Substitutions in a minibinder against a Peribacillus faecalis transcriptional regulator

The target is a winged helix-turn-helix transcriptional regulator from Peribacillus faecalis, possibly a single domain of the full protein. Its site is a largely hydrophobic surface of helices and adjoining loops, bordered by polar and acidic residues.

Target sequence: MKDKDFADAASLFKALSDPTRVKIAYLLTIKEQCVCDVAEVAEVSTATASHHLRLLRDIGIASYRKRGKQAFYCIMDETIKQLLNLTIEEKVGEQR

Starting binder, a helical design of 63 residues: SAAERRQNLIFAALASLLIRRVRELSEEKFNQAMGIIVGRMSPEAGARVRRRLEEALREARAQ

The predicted pose of the binder on its target:
């Protein structure tokens, strides 16, 4: 393996080790989201949400779309969405 | 190819996430996720990752 391959792998593993970033990735499985909506649901600043979303895009999990002035993030790969739903989804505070 | 290598790396990272959740997931969900991950990888990379995931499941279920 080349040093570049090790750096790429380390970056990808780090990206998925942050609990907030994993939660944000899960939010993208529901629908495409603007940064403000992600920040509100994840309870972080818009700057922090933007940071996490850019990292998810850079590693290839999320895609960026601009529609007019609005920036949206989504997950295009259906198997990645399915995996996130299987591995992260949990019932929190649900009524019986 | 570079695209194949990138896809292998993405799904290997998702496998790492799955391993971290091995004690919180039912065996059924873990096996389902494992199949999906391996199915998106090249045969050689997928076989290696499957062995690692199966080992993690065994260790999580052992006392």
């Amino acid at each position: 393996m080349k040093d570049k391959d090790f750096a790429d792998a380390a970056s990808l593993f780090k990206a998925l080790s942050d609990p907030t970033r994993v939660k944000i990735a899960y939010l993208l499985t529901i629908k495409e989201q603007c940064v403000c909506d992600v920040a509100e649901v994840a309870e972080v600043s818009t700057a922090t949400a933007s940071h996490h979303l850019r990292l998810l895009r850079d590693i290839g999990i999320a895609s960026y779309r601009k529609r007019g002035k609005q920036a949206f993030y989504c997950i295009m790969d259906e198997t990645i969405k399915q995996l996130l739903n299987l591995t992260i989804e949990e019932k929190v505070g649900e009524q019986r | 190819s570079a695209a194949e290598r990138r896809q292998n790396l993405i799904f290997a990272a998702l496998a790492s996430l799955l391993i971290r959740r091995v004690r919180e997931l039912s065996e059924e969900k873990f096996n389902q996720a494992m199949g999906i991950i391996v199915g998106r990888m090249s045969p050689e990379a997928g076989a290696r990752v499957r062995r690692r995931l199966e080992e993690a499941l065994r260790e999580a279920r052992a006392q």

The binder's first helix lies across target residues including L12, F13, L16, I80 and L83, while its second helix meets the target between D77 and L86. All structures and binding outcomes described here come from prediction, and none has been measured. Each design makes substitutions in the baseline, the best binder found up to that point.

Design 1. Q32→N is disfavored by the calculation. Binder Q32, on the second helix, rests against target L86, which the shorter asparagine only grazes. Binder A13 also loses target F13, and binder I36 loses target T79. Both side chains end in an amide, so reach is the likely difference.

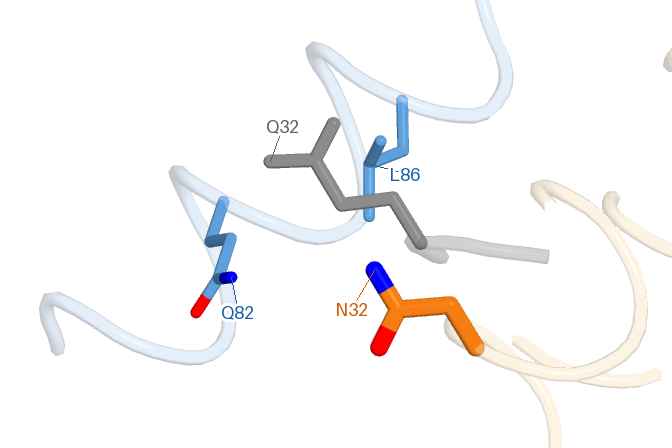
Q32→N beside target Q82 and L86, with the old side chain in gray, the new one in orange and target residues in blue. The close-ups each come from a single predicted structure, whose polar contacts are dashed; the text goes by what most predictions agree on, which may be fewer bonds.

Design 2. S16→T with A33→G is predicted to be harmful. Threonine keeps the serine's contact with target F13. Glycine, lacking the methyl group that sat against target L86, only brushes that residue and L83, and binder L25 parts from target T87. Lost packing and a more flexible helix could be responsible, but neither substitution is tested alone.

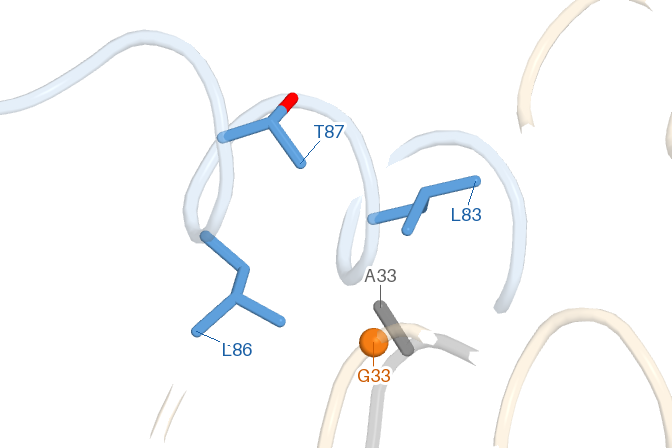
A33→G with target L83, L86 and T87.

Design 3. R6→L is strongly disfavored by the calculation. Binder R6, early in the first helix, hydrogen bonds to the backbone of target D58 and I59 and lies against I59. With leucine, the binder cannot be placed reliably on the target. A nonpolar side chain cannot donate those hydrogen bonds, which suggests that they help to position the helix.

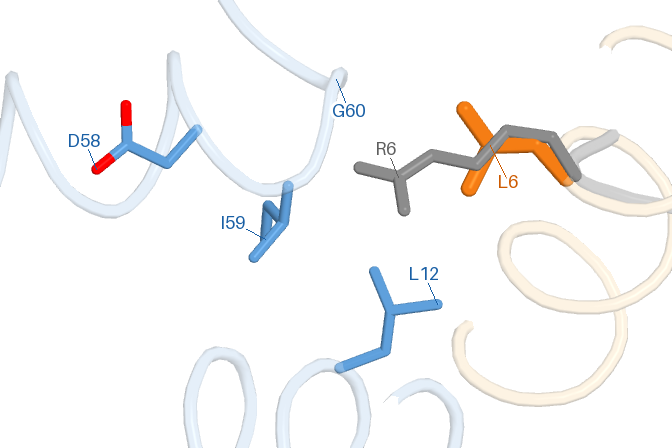
R6→L, with the variant laid onto the earlier design's pose, near target L12, D58, I59 and G60.

Design 4. F11→L is predicted to be very harmful. The ring of binder F11, on the first helix, sits against target I80 and L83, and the leucine variant has no dependable docking arrangement. Hydrophobic character alone appears insufficient here, and the size and flat shape of the phenyl ring probably matter.

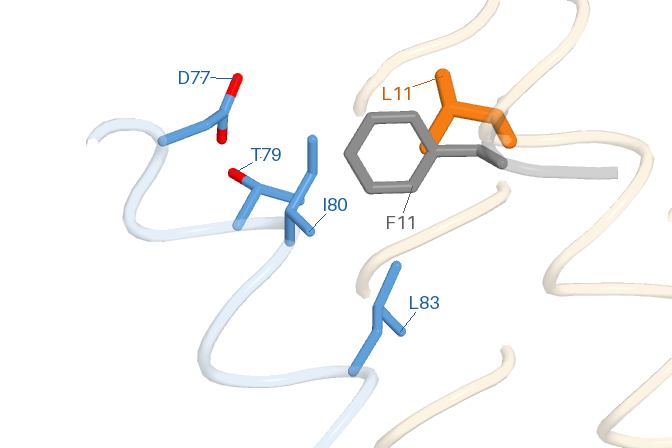
F11→L with target D77, T79, I80 and L83.

Design 5. I36→L is favored by the calculation and enters the baseline. On the second helix, isoleucine contacts target T79, Q82 and L83. Leucine keeps T79 and L83, while binder L18 loses target T87. These contacts do not explain the gain, though leucine's greater preference for helices may contribute.

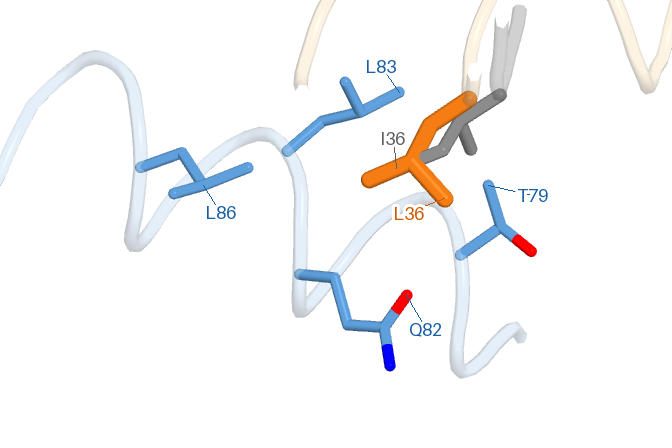
I36→L with target T79, Q82, L83 and L86.

Design 6. R6→V is heavily disfavored. In this baseline, the arginine hydrogen bonds to the backbone of target D58 and leans on target I59, whereas the valine variant finds no well-defined position. Valine is short, nonpolar and poorly suited to helices, and probably cannot replace either interaction.

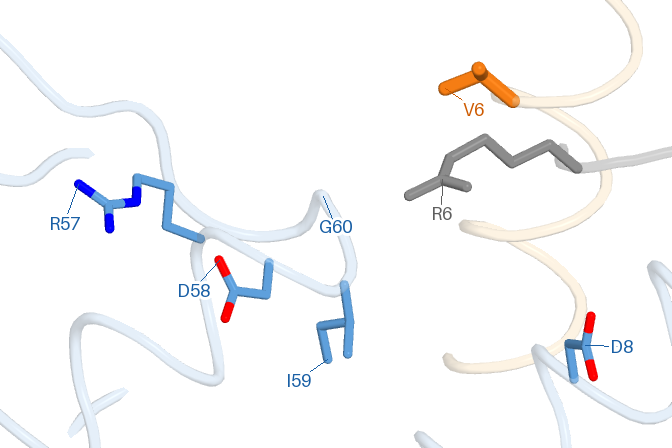
R6→V with target D8, R57, D58, I59 and G60.

Design 7. For L14→Q, the predicted harm is large. Binder L14, midway along the first helix, nestles among target L16, I80 and L83, and glutamine leaves the binder's placement uncertain. The likely cost is burying a polar amide among side chains that offer it no hydrogen bonds.

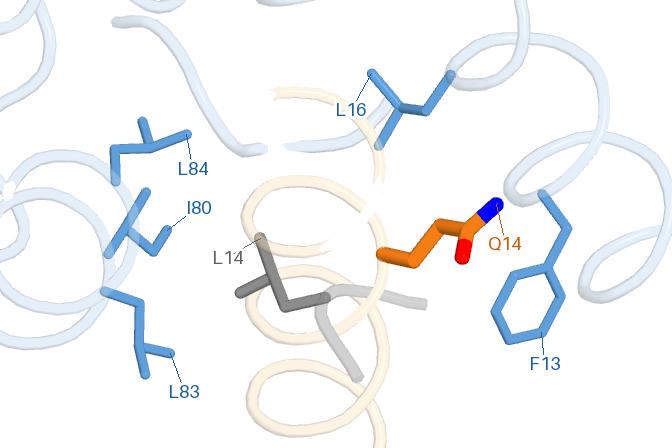
L14→Q with target F13, L16, I80, L83 and L84.

Design 8. R6→W is strongly disfavored by the calculation. The arginine's contacts with target D58 and I59 give way to a complex that cannot be modelled with confidence. Bulk serves no better than leucine or valine did, pointing to a need for arginine's long, flexible chain and charged, hydrogen-bonding tip.

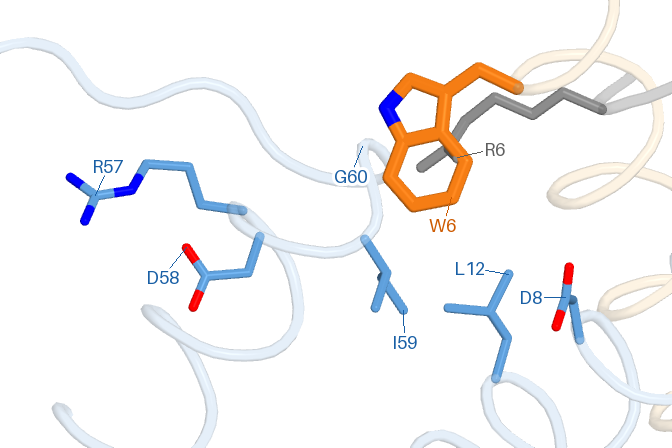
R6→W with target D8, L12 and R57 through G60.

Design 9. R6→K and K29→Y together are predicted to be very harmful. In the baseline, binder R6 engages target D58 and I59, while binder K29, on the second helix, lies on target L86 and forms a salt bridge with target E90. No reliable arrangement emerges for the variant. Lysine keeps the charge at position 6 but may not reproduce arginine's hydrogen bonding, and tyrosine cannot form the salt bridge. Either change could be responsible.

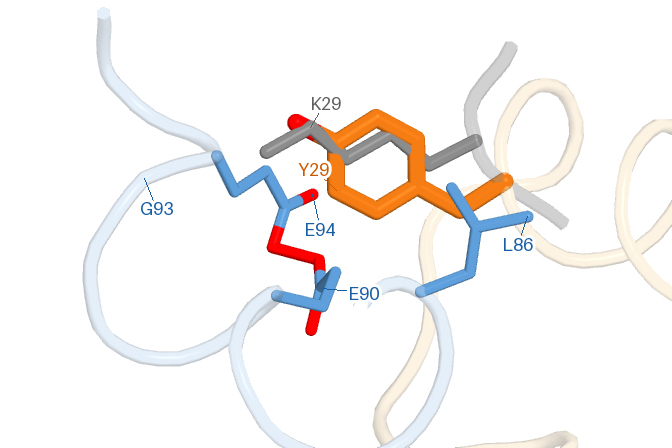
K29→Y with target L86, E90, G93 and E94.

Design 10. R20→P with E24→H is disfavored. Late in the first helix, binder R20 hydrogen bonds to the backbone of target L16 and rests on target S17, and binder E24 pairs with the charge of target K91. Neither replacement holds a steady contact, and target T87 exchanges binder L25 for L18. Proline may also distort the helix, although the two substitutions cannot be judged separately.

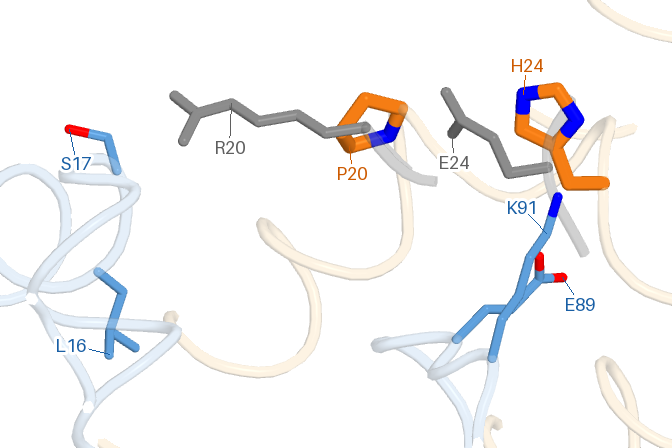
R20→P and E24→H with target L16, S17, E89 and K91.

Design 11. Combining L25→I and L36→Q is predicted to do substantial harm. Binder position 25, in a loop, shifts from target T87 to L86. Glutamine at 36 trades packing against target T79 and L83 for a hydrogen bond to target Q82. The first helix also gains contacts with target I80 and L84 while losing others with F13, L16 and V22. The hydrogen bond may be poor compensation for nonpolar packing, but the loop change could share the blame.

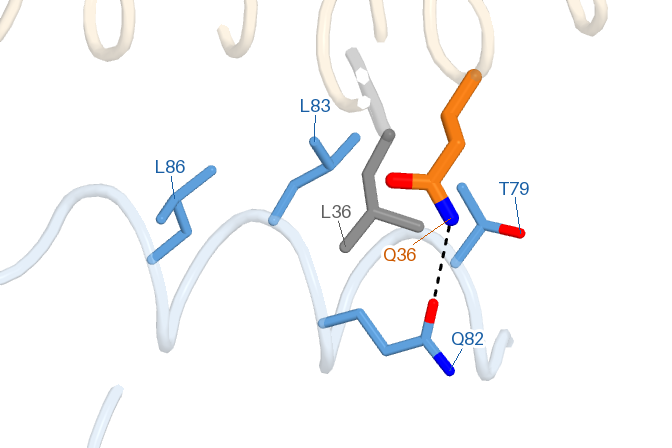
L36→Q with target T79, Q82, L83 and L86.

Design 12. K29→R with R61→M is predicted to be helpful, and both are carried into the baseline. Arginine at 29 stays against target L86, moves the salt bridge from target E90 to E89, and adds a hydrogen bond to the backbone of target N85. Binder A33 also picks up target L86. Position 61, on the binder's third helix, has no steady target contact before or after. Position 29 is thus the more plausible source of the gain, but no design isolates it.

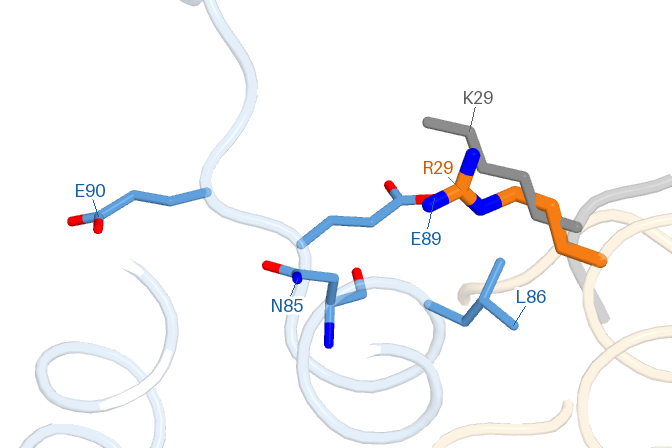
K29→R with target N85, L86, E89 and E90.

Design 13. R20→Y is disfavored by the calculation. Tyrosine keeps neither the backbone hydrogen bond to target L16 nor the contact with target S17. Further along the helix, binder L9 loses target L12 and binder L14 loses target L16. The arginine may therefore act as a tether that keeps the neighboring hydrophobic side chains seated.

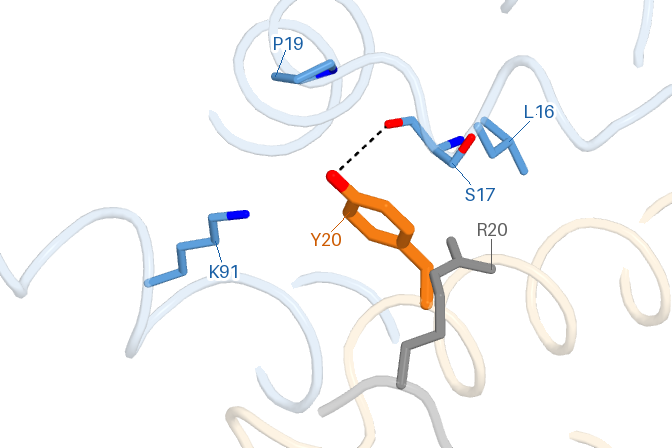
R20→Y with target L16, S17, P19 and K91.

Design 14. L14→F is favored by the calculation and joins the baseline. Phenylalanine retains target L16, I80 and L83 and extends to target I61 and L84, while binder L17 moves from target I88 to L16. Taken with the glutamine result, this suggests a hydrophobic pocket with more room than leucine fills.

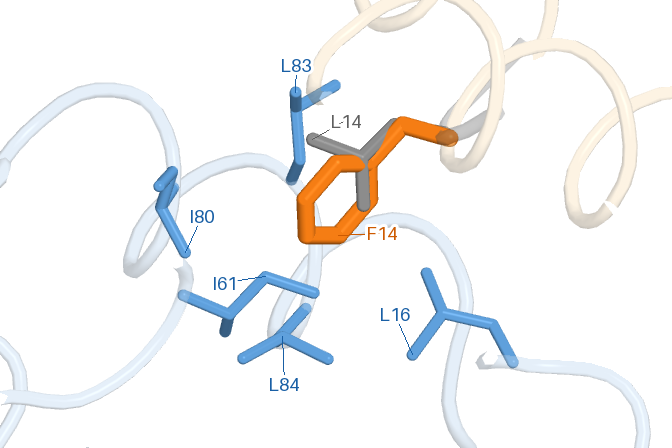
L14→F with target L16, I61, I80, L83 and L84.

Design 15. R21→N is predicted to be harmless but brings no clear gain, so the baseline keeps arginine. Binder R21 hydrogen bonds from the first helix to the backbone of target T87, which asparagine scarcely reaches. That bond appears to contribute little overall.

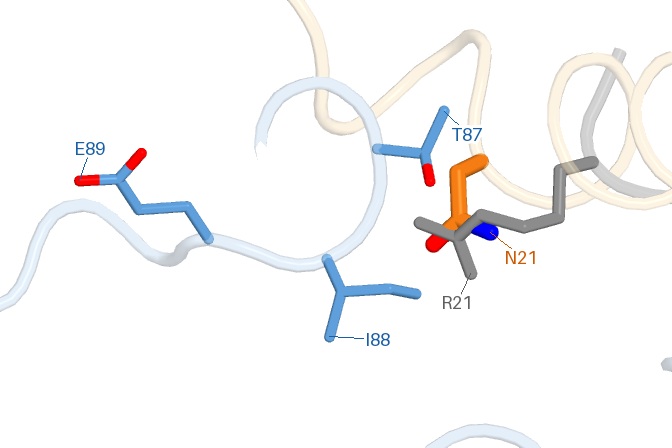
R21→N with target T87, I88 and E89.

Design 16. R5→V is about neutral in the calculation and is not carried forward. Binder R5, near the start of the first helix, forms a salt bridge with target D5 in the starting design but only skims it in this baseline. Valine makes no lasting contact, and there was probably little left to lose.

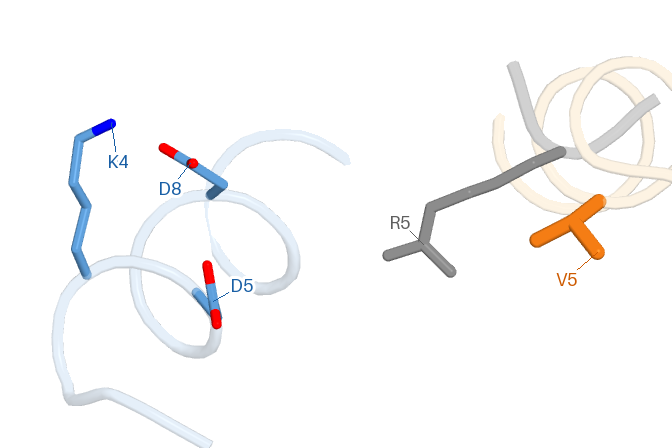
R5→V with target K4, D5 and D8.

Design 17. F14→L with R20→S is predicted to be harmful. Leucine gives up target I61 and L84, and the short serine loses the arginine's hold on target L16 and S17. Binder L17 gains target V22 and binder L18 gains target T87, apparently without making up the loss. The outcome agrees with the single substitutions at both positions, though each one's share is unknown.

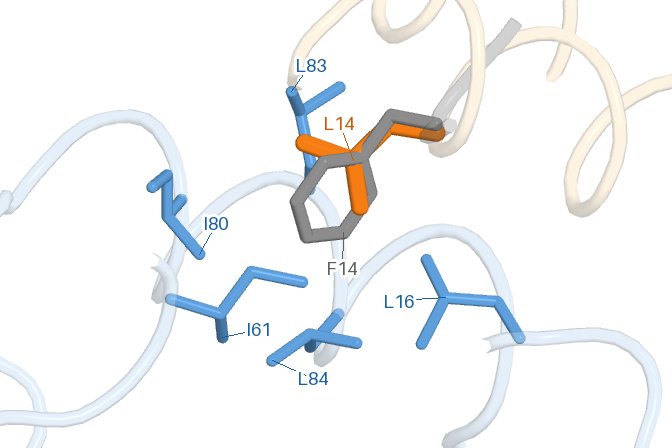
F14→L with target L16, I61, I80, L83 and L84.

Design 18. F11→W is strongly disfavored by the calculation. Tryptophan touches target T79, I80 and L83, just as phenylalanine does, but binder L9, I10 and F14 lose target L12, G60 and L84, respectively. The larger ring may push the first helix out of place. Since leucine is also strongly disfavored, this position seems to need a close match in size and shape.

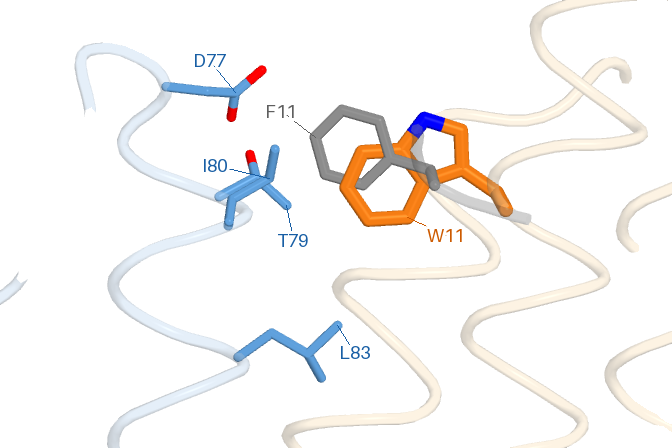
F11→W with target D77, T79, I80 and L83.

The best overall is design 14, which carries L14→F, K29→R, I36→L and R61→M. The calculation favors it over the starting design by a large margin and predicts its interface with confidence.

Final sequence: SAAERRQNLIFAAFASLLIRRVRELSEERFNQAMGLIVGRMSPEAGARVRRRLEEALREAMAQ

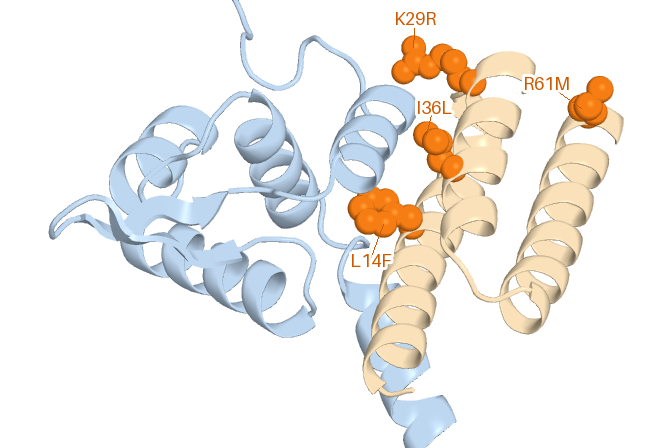
The whole final complex, with the target in pale blue, the binder in pale orange and the side chains that differ from the start as orange spheres.

The predictions favor a binder that covers the target's hydrophobic patch around L16, I80 and L83 with closely fitted nonpolar side chains. Phenylalanine is preferred at binder position 11, over both leucine and tryptophan, and at position 14, where it reaches target I61 and L84. On the second helix, leucine is preferred to isoleucine at 36 and joins binder I37 against target L83, while binder Q32 and A33 cover target L86. Binder L9, I10, L17 and L25 supply further packing.

Around this core, the predictions favor arginines that can reach the target's backbone: R20 at target L16, and probably R29 at target N85 and L86, although R29 is tested only alongside M61. They also favor keeping binder R6, since every design that replaces it is strongly disfavored, even though it is not among the final model's contacts. Binder R40 engages target D77 and T79 but is untested, and positions 5 and 21 each tolerate the replacement tried. The calculation argues against polar side chains in the core, a smaller or larger residue at 11, a shorter one at 32, and removal of the arginine at 6 or 20.